# Fitting a minibinder to ribosomal protein uL1c

How does a small protein grip a surface where prolines, methionines and exposed backbone lie beside lysine and arginine? It has to cover the nonpolar groups without leaving the polar ones short of partners. That is the problem posed by large ribosomal subunit protein uL1c from Cyanidioschyzon merolae. Every structure and outcome here comes from computation rather than measurement.

Target sequence: MKRSKRYQSLCSLIEPKLYSPQEALKLLKKLATAKFVETAEAHIRLNLDPKYTDQQIRATVVLPHGTGKAIRIAVITKQSSHIEGADLVGSDDLCAQIAQSIINFDCLIATPDMMPTLAKLGKILGPRGLMPSPKSGTVTTNVAEAIQAFRRGQIEYRTDKTGIVHLAFGRMDFNEQHLYDNLVAIKESVETNKPSGASGLYWKSFAIATSMSPSIRLNIQQWS

Starting binder, 64 residues: DFDGYPEQFVRNYDAEDFRYLLNQYREQGDEEALRQFERWAEERAEKDPAFREAFEALEEEEEQ

Backbone model:
């Protein structure tokens, strides 16, 4: 964690307590002091060991107000026709670019016939969180529907290797109600997608931050 | 960052993901893809009993 004078002064504004979501969002607006519009991020620690298949999460959630980011969508398919809504369309040529670590997209959608090739690129795509899958709706024969889902604010999330989920839930120029609505959607999705192998207290912590701010810990039980 | 073997990322597919792809390859007649993904599913099932149980259960449902 960087310990600049700016960061230290922001830390002094945060009390050692759990905040309600409404209090936290008001405070987060005050912490967003950068000269550019910062991303609002959620960091959720769950009581999971992701080494075990029945304790893994890979799911999607629709944010009612989207994330505010322009999303570049790449489609990999053997069809060579124009695909409305896609920023990049390719087949073996796009796969070759990915193999050289040339990644000019934020989201990758693939048809099943391209997956044998893409599976070999998992070493490059996996760490970036770009590997498409049927469960997330990014491996599909209905590419147009998948594109529209992402344009409407659907995002994919999964646990990292330490059991933490990281999600962008908006930008700091969103109003507080839009950020709150997005946070509620995230909380409900994570609860609904509790893995079968989870035991004990599922939620360890729920924190929000901006790109440049310290985090604010939320009281998971007081969402009203 | 996620740092693992490339096969680990493919093997993190659940049983439903594998059944979906296998069914797509069967319908399309893509025997090379089918054989490749069947092998990967079998390797995963050898190392993961929960995956094996789910994968075999889904196979029985689809054959009926």
């Amino acid at each position: 964690m960087k310990r600049s004078k700016r960061y230290q002064s922001l830390c002094s504004l945060i009390e050692p307590k759990l905040y309600s979501p409404q209090e936290a969002l008001k405070l987060l607006k005050k912490l967003a002091t950068a000269k550019f519009v910062e991303t609002a991020e959620a960091h959720i620690r769950l009581n999971l060991d992701p080494k075990y298949t029945d304790q893994q999460i890979r799911a999607t959630v629709v944010l009612p107000h989207g994330t505010g980011k322009a999303i570049r969508i790449a489609v990999i398919t053997k069809q060579s026709s124009h695909i409305e809504g896609a920023d990049l369309v390719g087949s073996d040529d796009l796969c070759a670019q990915i193999a050289q670590s040339i990644i000019n997209f934020d989201c990758l959608i693939a048809t099943p016939d391209m997956m044998p090739t893409l599976a070999k690129l998992g070493k490059i795509l996996g760490p970036r969180g770009l590997m498409p899958s049927p469960k997330s709706g990014t491996v599909t024969t209905n590419v147009a529907e998948a594109i529209q889902a992402f344009r409407r604010g659907q995002i994919e999330y999964r646990t990292d290797k330490t059991g933490i989920v990281h999600l962008a839930f908006g930008r700091m120029d969103f109003n507080e109600q839009h950020l709150y609505d997005n946070l509620v959607a995230i909380k409900e999705s994570v609860e609904t997608n509790k893995p079968s192998g989870a035991s004990g207290l599922y939620w360890k912590s729920f924190a929000i931050a901006t790109s440049m701010s310290p985090s604010i810990r939320l009281n998971i039980q007081q969402w009203s | 960052d996620f740092d693992g073997y490339p096969e680990q990322f493919v093997r993190n597919y659940d049983a439903e993901d594998f059944r979906y792809l296998l069914n797509q390859y069967r319908e399309q007649g893509d025997e090379e893809a089918l054989r490749q993904f069947e092998r990967w599913a079998e390797e995963r099932a050898e190392k993961d009993p929960a995956f094996r149980e789910a994968f075999e259960a889904l196979e029985e449902e689809e054959e009926q």

In the starting model, the binder's second helix lies across target Pro112 and Pro134. Its third helix meets target Met115, Pro116 and Ala119, while its first covers a stretch from Ala119 to Pro127. This design is our initial running best, and each trial mutates whichever design holds that place.

## The second and third helices and nearby loops

Does F37H/D48Y leave the binder holding the target better or worse than the running best? Far worse, by prediction. Binder Phe37, in helix 3, rests against target Met115 and Pro116, and binder Asp48, in a loop, hydrogen-bonds to target Thr53. Histidine may be too polar for the first site, but the variant has no reliable placement, and either mutation could be responsible.

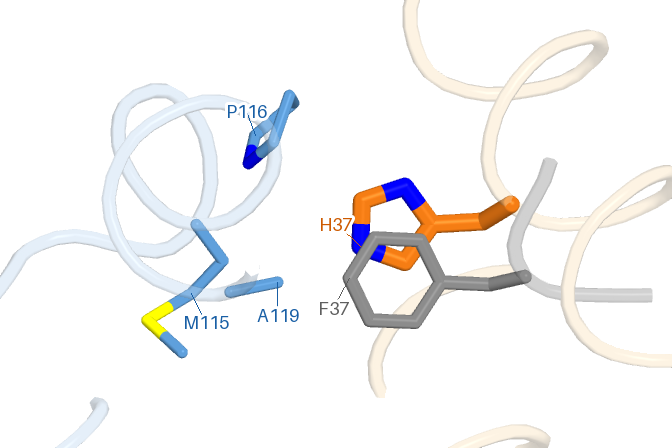
F37H near target Met115, Pro116 and Ala119, with the old side chain gray, the new one orange and target residues blue. Each close-up shows one of several predicted models, with close polar atoms joined by dashes; the discussion ignores those that don't recur across predictions.

What verdict would you give D17V/L21F, both in helix 2? Unfavourable: predicted binding drops sharply. Binder Asp17 forms a salt bridge with target Arg58, touches Pro134 and hydrogen-bonds to the Lys135 backbone, while binder Leu21 spans target Pro112 and Pro134. Valine can make neither polar bond, a plausible cost, but the new complex is uncertain and the two mutations cannot be judged separately.

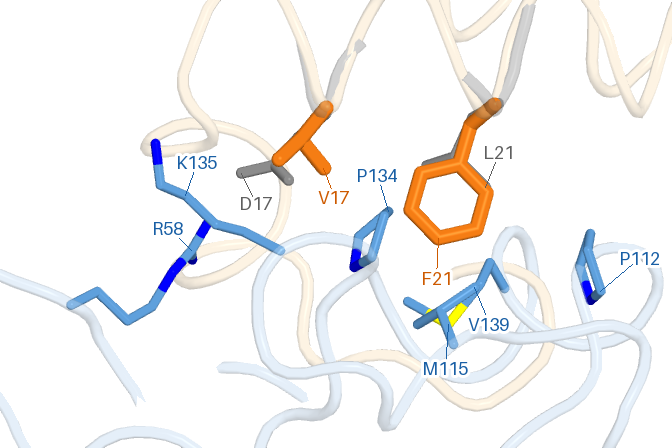
D17V/L21F overlaid on the earlier pose, near target Arg58, Pro112, Pro134 and Lys135.

Is binding tighter, looser or the same with F2L/A33F? Much looser, the model says. Binder loop residue Phe2 lies against target Pro127, whereas leucine only grazes Lys120. In helix 3, binder Phe33 makes fuller contact with target Pro116 than alanine does. Binder Phe9 also leaves target Pro127, and binder Pro6 replaces Val10 against target Ala119, suggesting that helix 1 shifts.

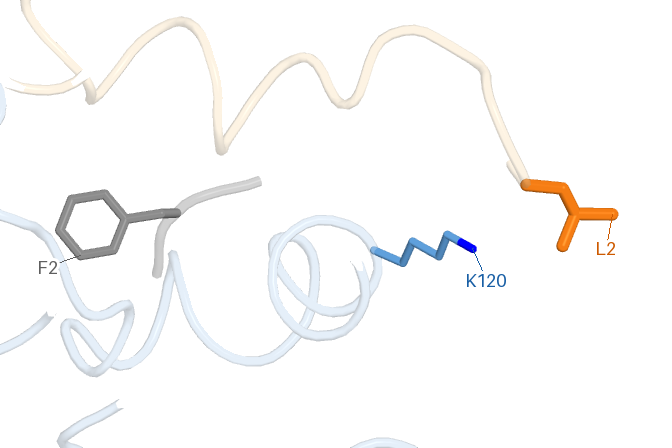
F2L near target Lys120, with the old binder overlaid on the new pose.

Does D17E bind better or worse than the running best? It is predicted to be far worse. Glutamate keeps the charge and adds one methylene, yet the binder finds no convincing position. In this design, aspartate's shorter reach may be what lets it engage target Arg58 and the Lys135 backbone together.

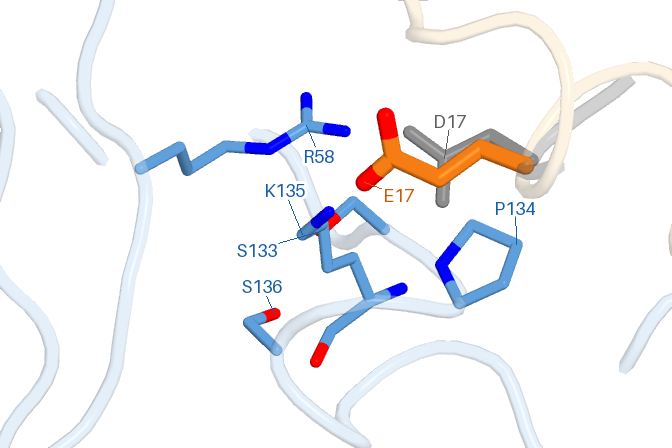
D17E overlaid on the earlier pose, near target Arg58, Pro134 and Lys135.

How would you judge Y25I, further along helix 2? Unfavourably, since computed binding falls a long way. Binder Tyr25 both leans on target Pro112 and hydrogen-bonds to its backbone. Isoleucine has neither ring nor hydroxyl, which could explain why the variant cannot be placed with confidence.

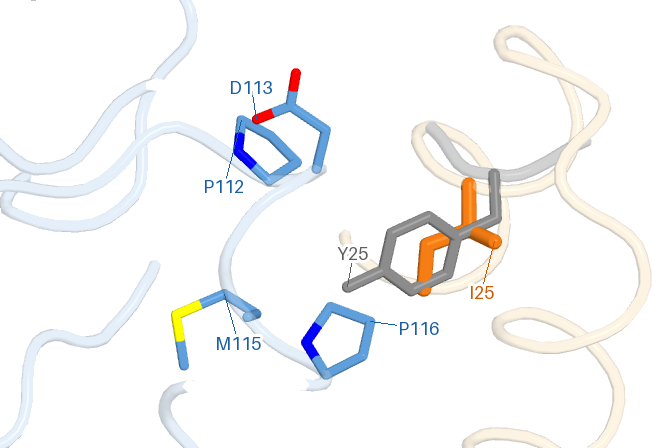
Y25I overlaid on the earlier pose, near target Pro112, Asp113 and Pro116.

Tighter, looser or the same for Q24E/F37Y? Looser, by prediction. Binder position 24, in helix 2, touches target Pro112 with either side chain. Binder Tyr37 keeps target Pro116 but exchanges nonpolar contact with Met115 for a hydrogen bond to its backbone. Drawing a hydroxyl or a new charge out of water may cost more than that bond returns.

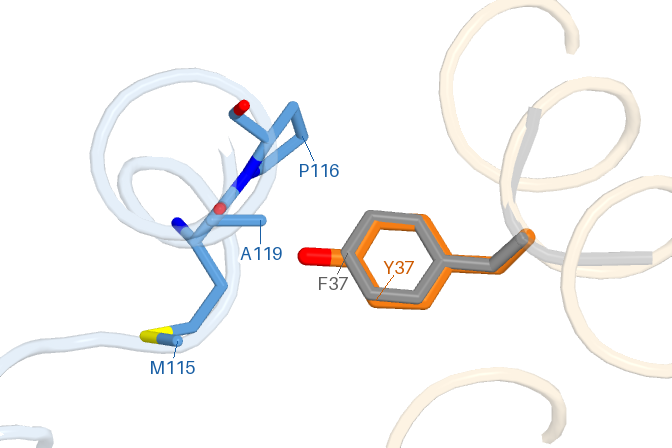
F37Y beside target Met115, Pro116 and Ala119.

Is the binder better or worse off with L21T? Far worse in modelled binding. No dependable complex emerges. Threonine is shorter, more polar and less suited to a helix than leucine, so it probably covers target Pro112 and Pro134 poorly.

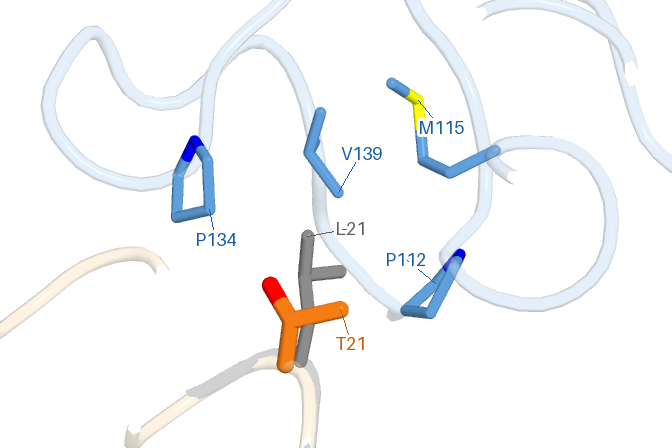
L21T overlaid on the earlier pose, near target Pro112, Met115 and Pro134.

What is your verdict on Q36S/F37W, in helix 3? Unfavourable, with a large predicted loss of binding. Binder Gln36 only brushes target Pro116 and Lys120, so suspicion falls on fitting bulky tryptophan against Met115 and Pro116. With paired mutations and no trustworthy structure, that remains an inference.

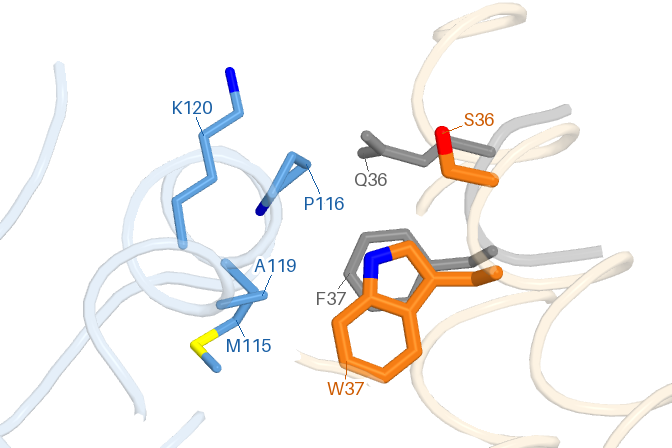
Q36S/F37W near target Met115, Pro116, Ala119 and Lys120.

Does Y25L tighten binding, loosen it or leave it alone? It loosens it greatly in the model. Leucine still touches target Pro112 and reaches Asp113, and binder Asp30 gains a salt bridge with target Lys78, but the backbone hydrogen bond is gone. Together with the isoleucine result, this suggests that an aliphatic side chain cannot stand in for this tyrosine.

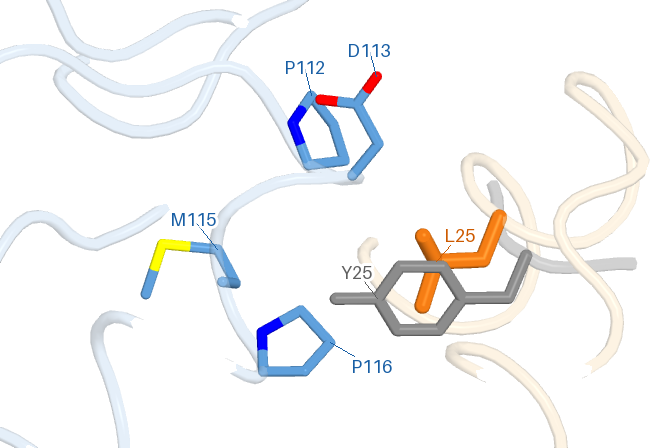
Y25L beside target Pro112, Asp113, Met115 and Pro116.

Will L21H do better or worse than the running best? Its predicted binding is far worse, and its position on the target is unresolved. Like threonine, histidine brings polar atoms to where leucine meets two target prolines, so this site appears to want a nonpolar side chain.

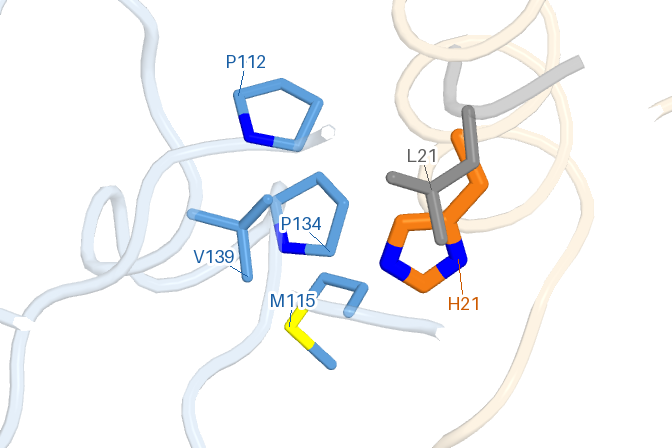
L21H overlaid on the earlier pose, near target Pro112, Met115 and Pro134.

How would you rate F2Y/D17Q? Unfavourable: expected binding falls steeply. One mutation adds a hydroxyl to the ring beside target Pro127, and the other removes the charge paired with target Arg58. The model offers no secure arrangement that could tell us which matters more.

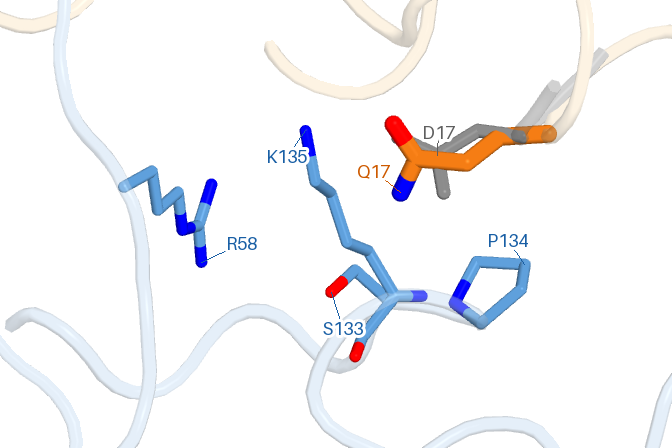
D17Q near target Arg58, Ser133, Pro134 and Lys135.

## The edges of the interface

Would you call Q24Y tighter, looser or the same? Tighter, by prediction, and it becomes the running best. Where glutamine meets only target Pro112, tyrosine also reaches Asp113 and Thr141, so its broad ring plausibly extends the covered surface.

Contacts change at the far end too. Binder Pro6 takes over target Ala119 from binder Val10, binder Gln8 meets target Lys123, and binder Phe9 leaves target Gly126 and Pro127 for Met115. Some of the gain may come from this resettling.

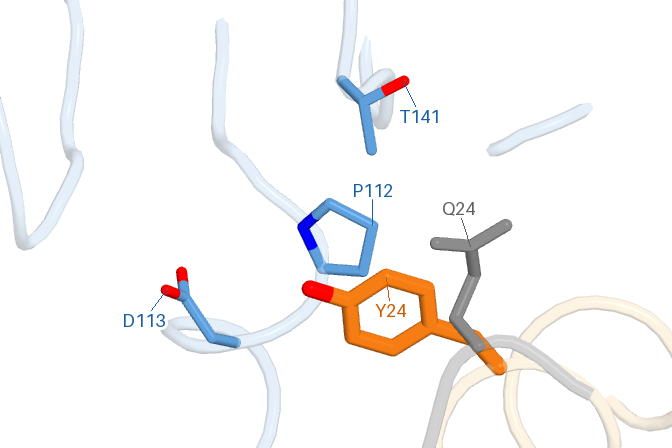
Q24Y beside target Pro112, Asp113 and Thr141.

With Tyr24 carried forward, does F2V leave the binder gripping the target better or worse than the running best? Neither: predicted binding is about equal, and the mutation is not kept. Binder Phe2 now makes no lasting contact with the target, nor does valine, so there seems little to gain or lose.

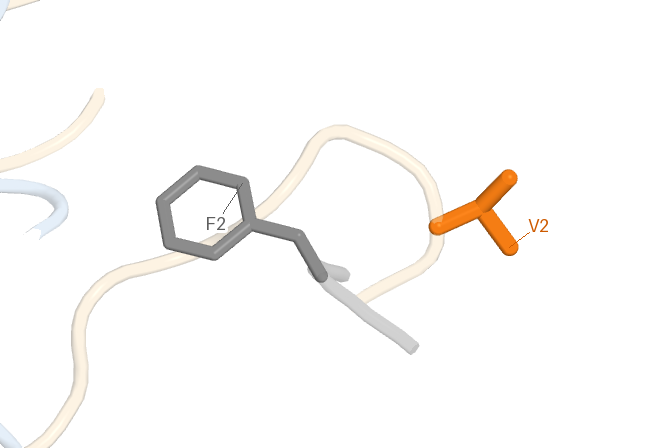
F2V, with the old binder overlaid on the new pose and no target residue near enough to draw.

## The surface around target Met115 and Pro134

What verdict does D17F deserve? Unfavourable, as computed binding drops heavily. In the running best, binder Asp17 no longer pairs steadily with target Arg58 but still hydrogen-bonds to the Lys135 backbone. Phenylalanine gives up that bond while touching target Pro134 and Val139. Binder Tyr13 trades target Pro134 for Met131, and binder Leu21 loses target Pro112. The added nonpolar contact apparently cannot repay these losses.

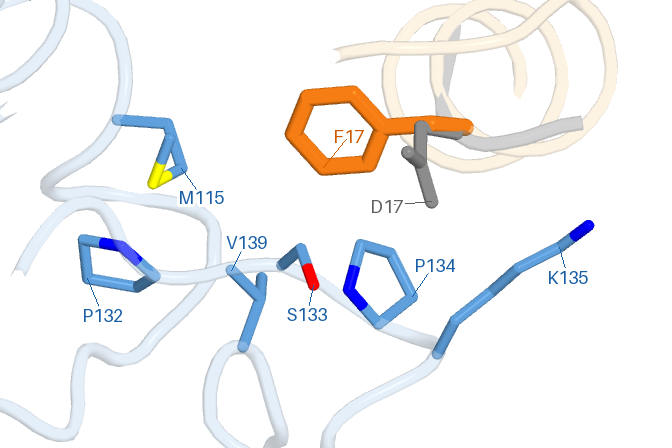
D17F near target Pro134, Lys135 and Val139.

Is Y13F/L21F tighter, looser or unchanged? Tighter in the model, and both mutations join Tyr24 in the running best. Binder loop residue 13 loses its hydrogen bond to the target Pro132 backbone, keeps Ser133 and Pro134, and adds Met115 and Met131. Binder residue 21 keeps target Met115 and swaps Pro112 for Pro134. Elsewhere, binder Phe9 reaches target Leu118, binder Asn12 meets target Met131, and binder Glu16 forms a salt bridge with target Lys135.

Flexible methionines fit well against aromatic rings, which may explain the gain, though neither mutation earns the credit alone. Since L21F is acceptable here, valine looks the likelier trouble in D17V/L21F.

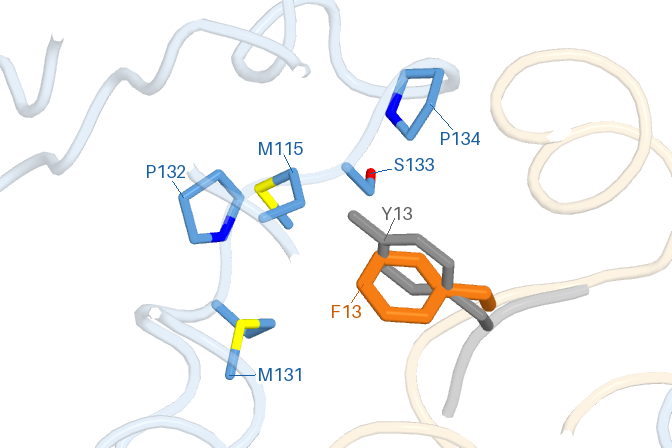
Y13F near target Met115, Met131 and Pro134, with the old binder overlaid on the new pose.

Does D17E leave this running best better or worse? Neither: binding is predicted to be about equal, so aspartate stays. Glutamate preserves the contact with target Pro134 and the Lys135 backbone bond, and adds a hydrogen bond to Ser133. It also lies against target Lys135, as binder Asp14 and Glu16 now do. A mutation that is costly in the starting design is tolerated here, perhaps because the added aromatic contacts steady the interface.

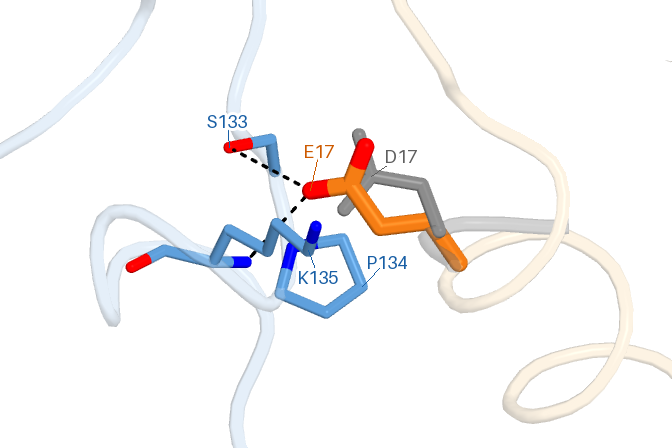
D17E beside target Ser133, Pro134 and Lys135.

What do you make of Q8N/F9L, in helix 1? Unfavourable: predicted binding goes down, and the running best stands. Binder Gln8 touches target Gly122 and Lys123, which the shorter asparagine fails to hold. Binder Phe9 nestles among target Met115, Leu118, Ala119 and Met131, whereas leucine meets only Ala119 and Gly122.

Binder Phe21 and Trp40 pick up target Val139 and Lys120 respectively, but binder Phe13 loses target Pro134 and binder Glu16 loses its salt bridge. The smaller pair probably fills this surface less well.

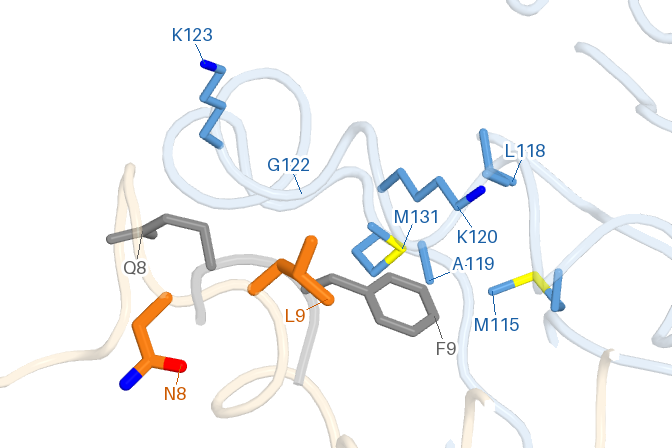
Q8N/F9L near target Met115, Leu118, Gly122, Lys123 and Met131.

## The whole interface

The best design overall carries Y13F/L21F/Q24Y and is predicted to bind far better than the start, in a confidently modelled complex.

Final sequence: DFDGYPEQFVRNFDAEDFRYFLNYYREQGDEEALRQFERWAEERAEKDPAFREAFEALEEEEEQ

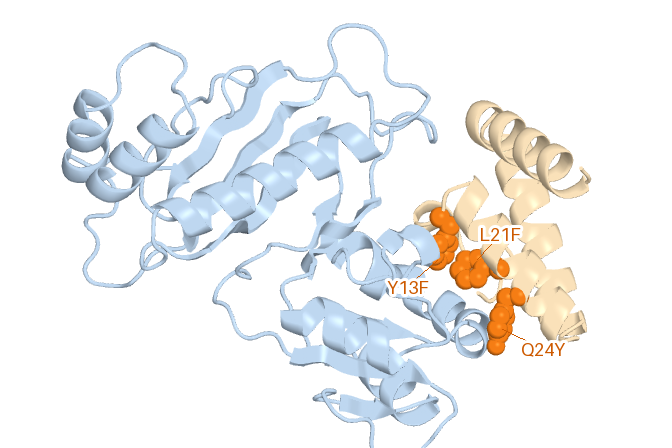
The final complex, with the target pale blue, the binder pale orange and the Y13F/L21F/Q24Y side chains as orange spheres.

So what does this target want? The predictions favour an aromatic core, with phenylalanines at binder positions 9, 13, 21 and 37 gathered around target Met115 and its nonpolar neighbours. They favour tyrosines at binder positions 24 and 25 over target Pro112, with Tyr25 bonding to its backbone. Binder Tyr20 and Trp40 also line the interface, though neither is tested.

At binder position 17, they favour an acidic side chain that can accept a hydrogen bond from the target Lys135 backbone, with aspartate the safer choice. Binder Asp14 and Glu16 answer that lysine's charge, while binder position 2 seems to matter little once Tyr24 is present.

The predictions argue against polar residues at binder position 21, aliphatic ones at 25 and nonpolar ones at 17. Replacing binder Phe37 or shortening Gln8 and Phe9 also looks risky, though that evidence comes only from paired mutations.